Researcher: The target is the transcriptional regulator MraZ from an Oscillospiraceae bacterium, possibly just one domain of it: MVATLLYGGYQHNIDKKGRLAIPSKLREQLGESFMICRGIYGKRCLCVYSTENWNNLVSAIGSLPNAKASVVKRFLYDGAFEVSFDSQGRILIPSTLREYANLDVEAHIIGMDTNLEIWNKELWDEENARYSPESVAEIVETLDF

The starting design is a 65-residue minibinder: SDEDEEEEIEKLMKRIRNVQQLIQFVMNIMMEGDAKDEEEREFFLEILEELEEIKKKLLEKLAQQ

In silico complex, binder last:
């Protein structure tokens, strides 16, 4: 009955070793170990999934015929890593993923229902600047509720 | 029972959400130029068509709840 949703936006810094502290509210939702991968939603960000939500996403690929599923899996799995928290609630972001998402120092962390996203802070701000209150209101009016 | 119907609705919504995530992922592959030629791009378009059809069927099931 209780839906466990990830939400909230936070700004944290990545240390010199590539570690990022994850807010405690989000840590409770992710569990002991979880998956980090390239962003699903088309922007240069990273996605983090609990093991359960990762398995659900992978299960949905199985709805495709085998040849097509294999191609999608290959792109998804190439760049996916299992990670866990250290004693201070930080994760080590693999260097290839930090390069992909242009992660250096400032990061924006945002919960997105079934996963969380990690963005370069400047790129996050640019993404938000693209949307005016008017354009967001127009999008909401076209949604079928 | 109402609880069973609510569980089925939640299951369908989760399945739809996951399929939508895959649609976005495949679109991202195509937009970032990871498809190496026009033939591979056409193959990803076929995948999108199938995922959209799967999503449509799930939405129809949800509407029947």
């Amino acid at each position: 009955m209780v839906a466990t949703l990830l939400y909230g936006g936070y700004q944290h810094n990545i240390d010199k070793k590539g570690r990022l502290a994850i807010p405690s509210k989000l840590r409770e939702q992710l569990g002991e170990s979880f998956m980090i991968c390239r962003g699903i939603y088309g922007k240069r960000c990273l996605c983090v999934y609990s093991t359960e939500n990762w398995n659900n996403l992978v299960s949905a690929i199985g709805s495709l015929p085998n040849a097509k599923a294999s191609v999608v899996k290959r792109f998804l799995y190439d760049g996916a890593f299992e990670v866990s928290f250290d004693s201070q609630g930080r994760i080590l972001i693999p260097s290839t993923l930090r390069e992909y998402a242009n992660l250096d120092v400032e990061a924006h962390i945002i919960g997105m229902d079934t996963n969380l996203e990690i963005w370069n802070k400047e790129l996050w701000d640019e993404e938000n600047a693209r949307y005016s209150p008017e354009s967001v209101a127009e999008i909401v009016e076209t949604l079928d509720f | 029972s109402d609880e069973d119907e609510e569980e089925e609705i939640e299951k369908l919504m989760k399945r739809i959400r996951n399929v939508q995530q895959l649609i976005q992922f495949v679109m991202n592959i195509m937009m970032e130029g990871d498809a190496k030629d026009e033939e591979e791009r056409e193959f990803f378009l076929e995948i999108l068509e199938e995922l959209e059809e799967i999503k449509k069927k799930l939405l129809e099931k949800l509407a029947q709840q």

Where does it sit?

Modeller: Its two helices cover a largely hydrophobic, helical patch including the target's Leu57, Ile61, Val72 and Phe75, bordered by Tyr41, Asn56, Lys68 and Thr114. All structures and binding changes here are computational predictions, not observations.

Researcher: Does F44Y reduce binding to the target?

Modeller: Yes, predicted binding falls sharply. Tyrosine keeps the old phenylalanine's contacts with the target's Val71 and Phe75, while the binder's Arg17 leaves the target's Thr114. The added hydroxyl may be poorly accommodated, but the contacts don't explain so large a loss.

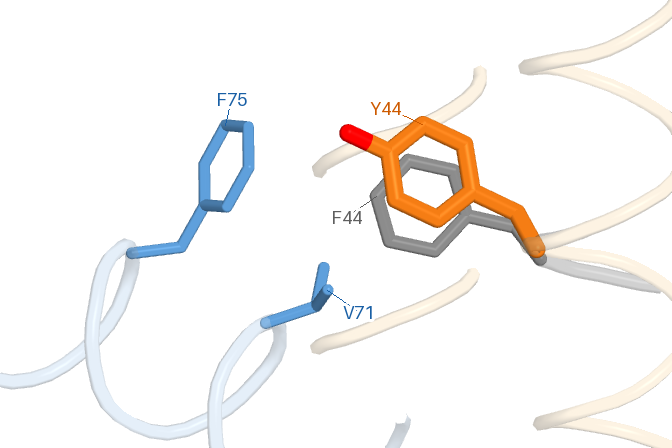
F44Y beside the target's Val71 and Phe75, with the old side chain gray, the new one orange and target residues blue. Throughout, dashed lines are the polar contacts of just the one model drawn; the text follows the consensus of the predictions, so the two can differ.

Researcher: Does L22N+Q24F+D34L+L51R improve binding?

Modeller: No, the prediction is much worse, with no reliable bound arrangement. The binder's Leu22 lay against the target's Leu57, Ala60 and Ile61, and its Leu51 against Leu64. Polar replacements plausibly spoil that greasy surface, though no substitution is isolated.

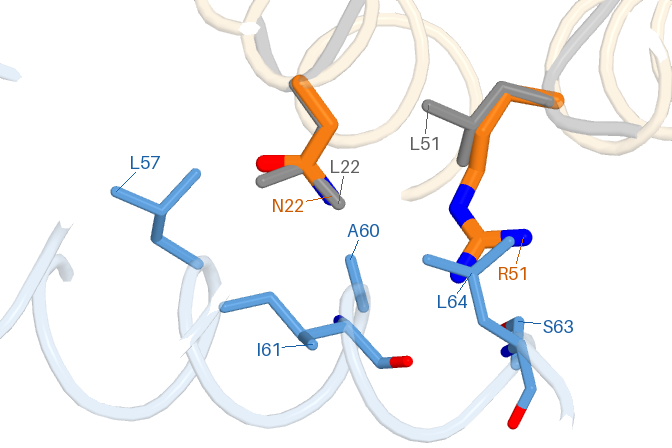
L22N and L51R overlaid on the earlier pose, near the target's Leu57, Ile61 and Leu64.

Researcher: Evaluate how E8R affects this binder compared with the running best.

Modeller: It probably matches it. Neither side chain at this first-helix position makes lasting contact with the target, which may be why reversing the charge matters little. The starting design stays.

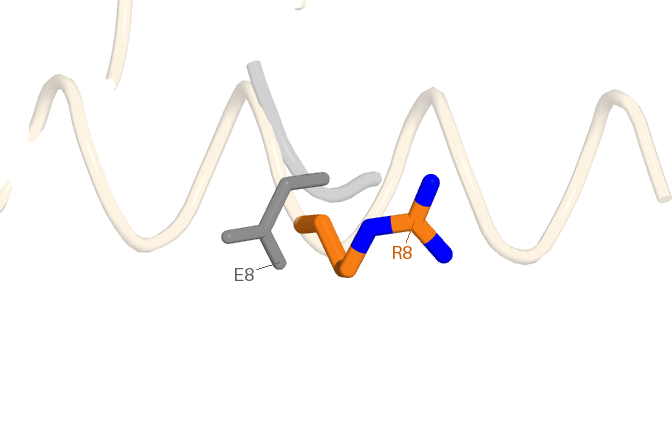
E8R, with no target residue close enough to draw.

Researcher: Does E10N+F25Y+E32W+E46Q reduce binding?

Modeller: Yes, heavily in the prediction, which finds no dependable pose. The replaced glutamates only grazed the target, whereas the binder's Phe25 nestled among the target's Ile40, Val72, Phe75 and Leu76. Burying a hydroxyl there could be costly, but the other substitutions may contribute.

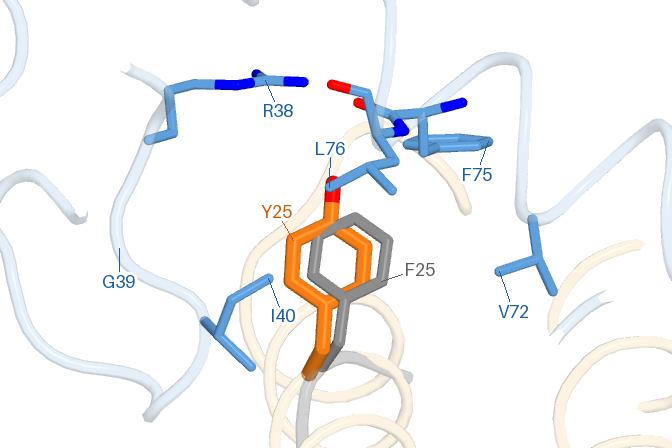
F25Y overlaid on the earlier pose, among the target's Ile40, Val72, Phe75 and Leu76.

Researcher: Does F25I improve binding?

Modeller: No, it makes predicted binding worse. Isoleucine still reaches the target's Ile40 and Phe75 but not Val72 or Leu76, and the binder's Phe44 loses the target's Phe75. The pocket seems to need a full nonpolar ring to fill it.

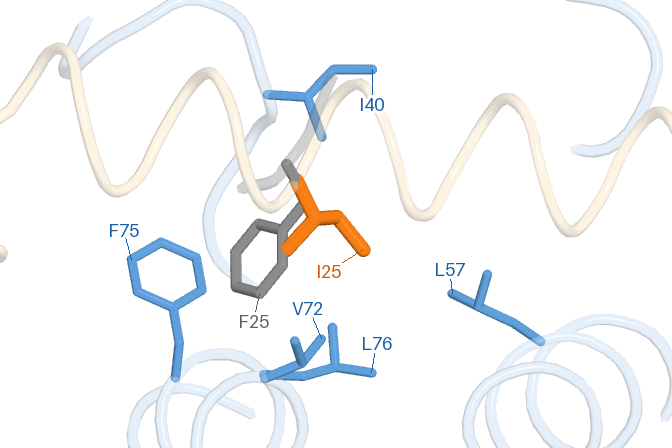
F25I with the target's Ile40, Val72, Phe75 and Leu76.

Researcher: Evaluate I29K against the running best.

Modeller: It probably underperforms by a wide margin. Lysine keeps isoleucine's contact with the target's Phe75 but brings a positive charge near the target's Arg38. Repulsion is a likely cause, and the binder's Phe44 also slips off the target's Val71.

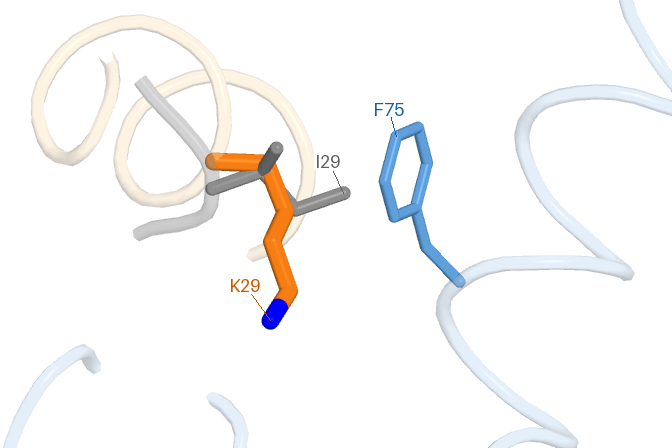
I29K beside the target's Phe75.

Researcher: Does E32V reduce binding?

Modeller: Yes, it is predicted to. Glutamate merely brushed the target's Gly42 and Tyr100. Valine meets the target's Tyr41, but the binder shifts: its Gln24 loses Tyr41, and its Gln21 loses a hydrogen bond to the target's Tyr49. The new contacts apparently don't repay those losses.

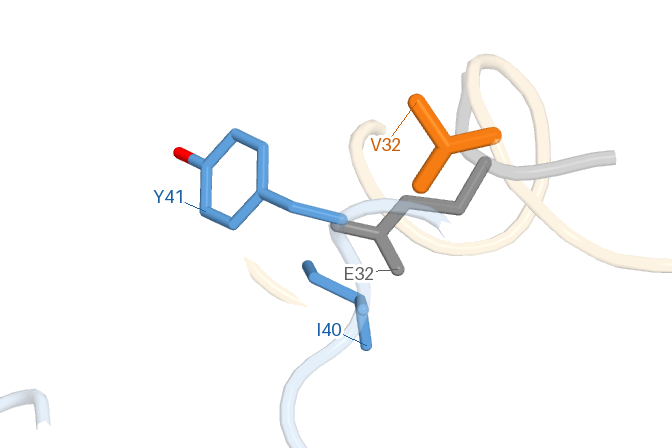
E32V near the target's Ile40 and Tyr41, with the old binder overlaid on the new pose.

Researcher: Does K14L improve binding?

Modeller: Yes, predicted binding improves, and this mutant becomes the running best. Lysine had no persistent partner, whereas leucine rests against the target's Asn56. A shorter, nonpolar side chain probably settles more readily at this edge, extending the first helix's footprint.

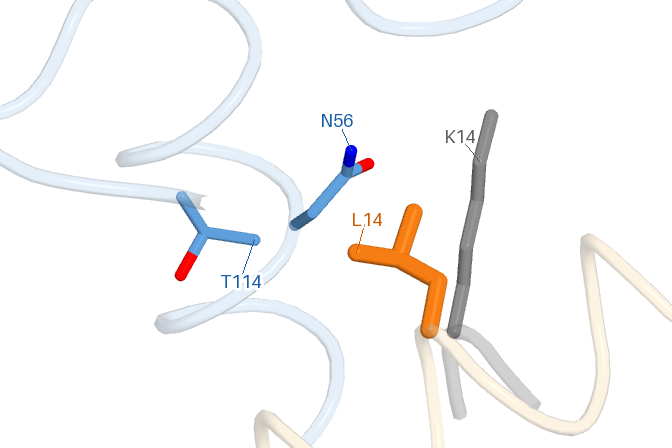
K14L with the target's Asn56 and Thr114.

Researcher: How does E46Y compare with the running best?

Modeller: It probably does far worse. In the running best, the binder's Glu46 forms a salt bridge with the target's Lys68. Tyrosine hardly reaches that lysine, and the binder's Glu50 stops resting against it too. The lost charge may contribute, as may the bulky ring.

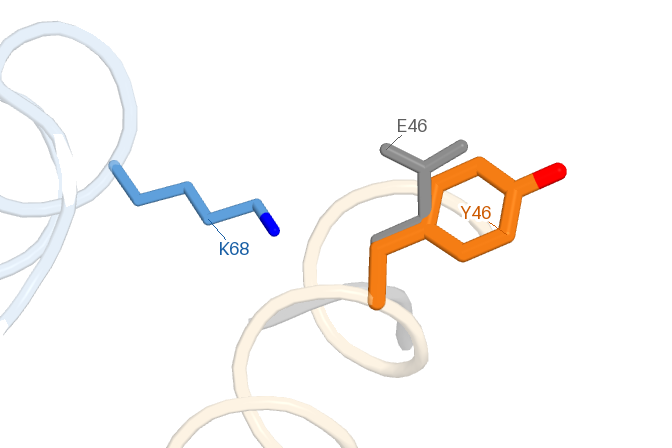
E46Y beside the target's Lys68.

Researcher: Does N18M reduce binding?

Modeller: No, it increases predicted binding and joins K14L in the running best. Asparagine touched the target's Asn56 and Leu57; methionine keeps those and also reaches Asn53 and Thr114. Its long, flexible, nonpolar chain seems to fill the space between them better.

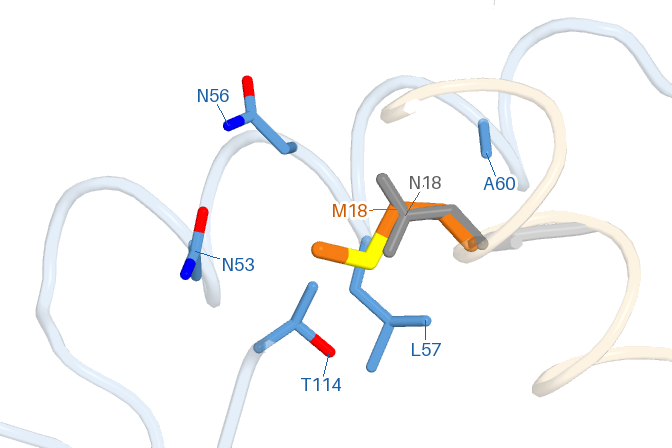
N18M among the target's Asn53, Asn56, Leu57 and Thr114.

Researcher: Does F43H+F44W+E50R+I54L improve binding?

Modeller: No, the modelled result is far worse, and the binder has no trustworthy placement. E50R turns a salt-bridge partner of the target's Lys68 into a like charge, while both phenylalanines touching the target's Val71 change. Either could hurt, but the effects can't be separated.

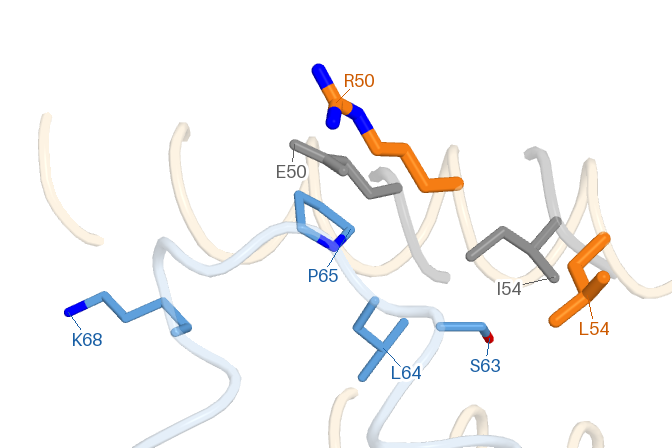
E50R and I54L near the target's Ser63, Leu64, Pro65 and Lys68.

Researcher: Evaluate R15T+M18A+N28Y+F43M against the running best.

Modeller: It probably falls far short. Threonine drops the arginine's hydrogen bonds to the target's Ser59 and Ser63, alanine cannot reach Asn53 or Thr114, and methionine loses Lys68. Tyrosine trades a hydrogen bond to the target's Ile40 backbone for one to Tyr100. The losses plausibly add up, in unknown shares.

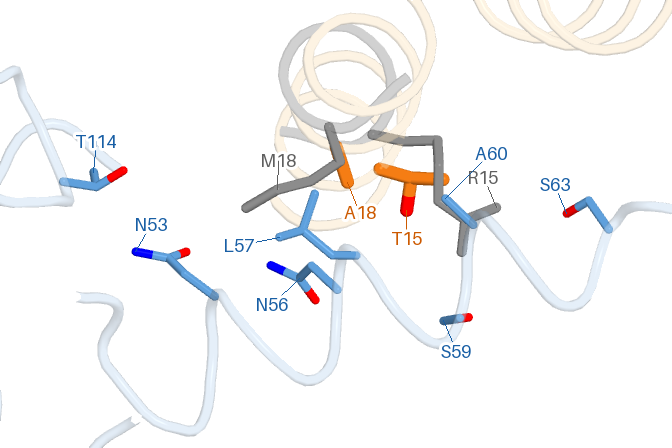
M18A and R15T near the target's Asn53, Leu57, Ser59, Ser63 and Thr114.

Researcher: Does L14Y+M18D+I29R+E46Y reduce binding?

Modeller: Yes, severely in the prediction, leaving no convincing complex. E46Y already fared badly alone, I29R restores positive charge where lysine did poorly, and M18D puts an acid where methionine lay against the target's Leu57. Any of these might be responsible.

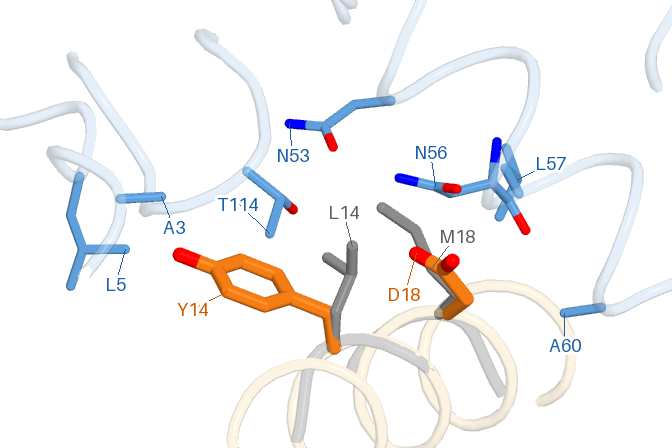
M18D and L14Y overlaid on the earlier pose, near the target's Asn56, Leu57 and Thr114.

Researcher: Does E50D improve binding?

Modeller: No, it's predicted to be roughly neutral and isn't kept. Aspartate loses the target's Pro65 but retains the salt bridge to Lys68, suggesting charge matters more than length here. The binder's Glu46 loses its own bridge, so that loss alone seems insufficient to explain E46Y.

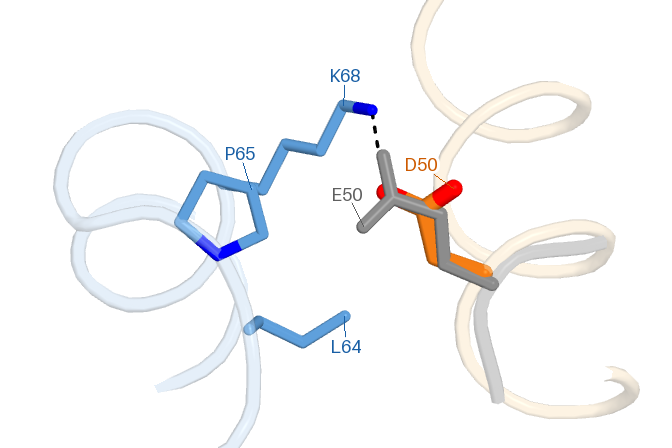
E50D with the target's Leu64, Pro65 and Lys68.

Researcher: Evaluate R15Y+R17L+N28S+E32M against the running best.

Modeller: It probably underperforms. Tyrosine keeps the target's Ala60 but not the hydrogen bonds to Ser59 and Ser63. Serine loses the bond to the target's Ile40 backbone, methionine loses Lys43, and leucine, like the arginine before it, only skims Thr114. The missing polar contacts may jointly explain the decline.

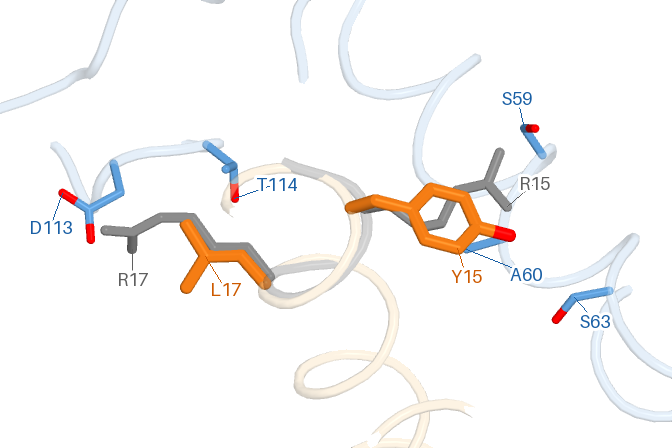
R15Y and R17L near the target's Ser59, Ala60, Ser63 and Thr114.

Researcher: Does F44R reduce binding?

Modeller: No, predicted binding holds, and the running best is unchanged. Arginine gives up the target's Val71 but stays against Phe75, while neighbouring contacts rearrange. This position evidently tolerates a charged side chain, so polarity alone can't account for the earlier tyrosine result.

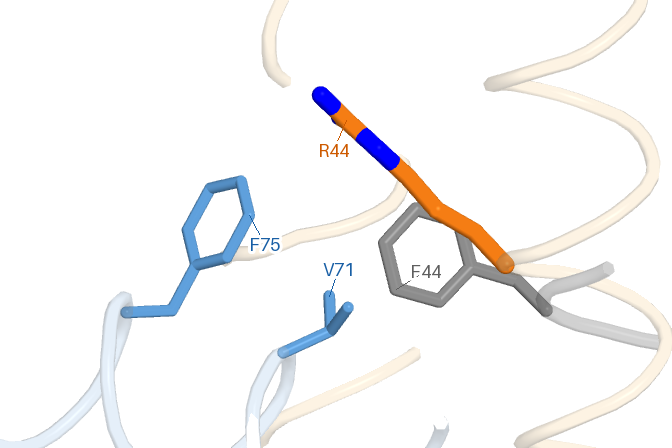
F44R beside the target's Val71 and Phe75.

Researcher: Does R17H+Q24I+F44L+L51F improve binding?

Modeller: Yes, the prediction improves, and all four are kept. Histidine hydrogen-bonds to the target's Thr114, which arginine only skimmed. Isoleucine retains the target's Tyr41, leucine keeps Phe75 but not Val71, and the larger phenylalanine spans Ile61 as well as Leu64. The binder's Asp34 gains a salt bridge to the target's Lys43, while its Glu46 loses the one to Lys68. The added hydrogen bond and fuller packing could both help, but no substitution can be credited individually.

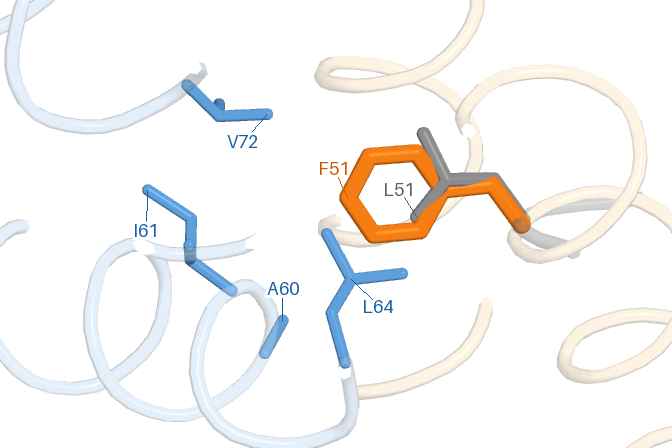
L51F with the target's Ala60, Ile61, Leu64 and Val72.

Researcher: Which design is best overall?

Modeller: That last mutant, carrying K14L+R17H+N18M+Q24I+F44L+L51F. It is predicted to bind far better than the start, with a confidently modelled interface: SDEDEEEEIEKLMLRIHMVQQLIIFVMNIMMEGDAKDEEEREFLLEILEEFEEIKKKLLEKLAQQ

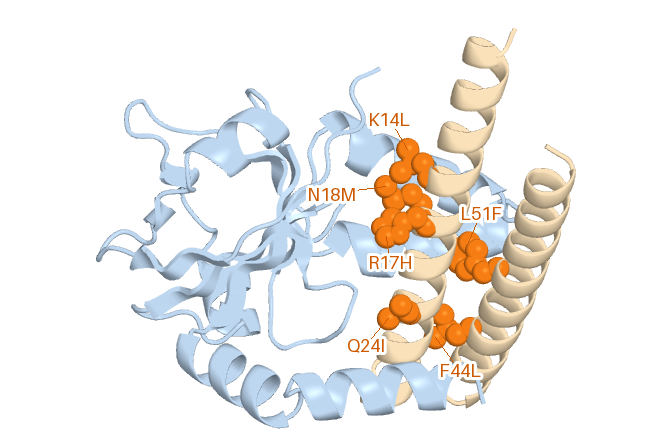
The final complex, with the target pale blue, the binder pale orange and side chains changed from the start as orange spheres.

Researcher: What does this target want from a binder?

Modeller: The predictions favor a well-filled nonpolar centre. The binder's Phe25 occupies the pocket lined by the target's Ile40, Val72, Phe75 and Leu76, and its Ile29 rests on Phe75. The binder's Leu22, Phe43, Ile47 and Phe51 cover the surface from the target's Leu57 to Val72, though none is changed alone. The clearest gains come from nonpolar residues at binder positions 14 and 18, beside the target's Asn56.

Around that centre, the favored design has polar partners: its Arg15 for the target's Ser59 and Ser63, His17 for Thr114, Gln21 for Tyr49 and Thr114, Asn28 for the Ile40 and Tyr41 backbone, and Asp34 for Lys43. Either acid at binder position 50 suits the target's Lys68.

In the binder, the predictions argue against shrinking position 25, positive charge at 29, valine at 32, and tyrosine at 44 or 46. Polar replacements at 22 and 51 and arginine at 50 look risky too, though that evidence comes only from combined substitutions.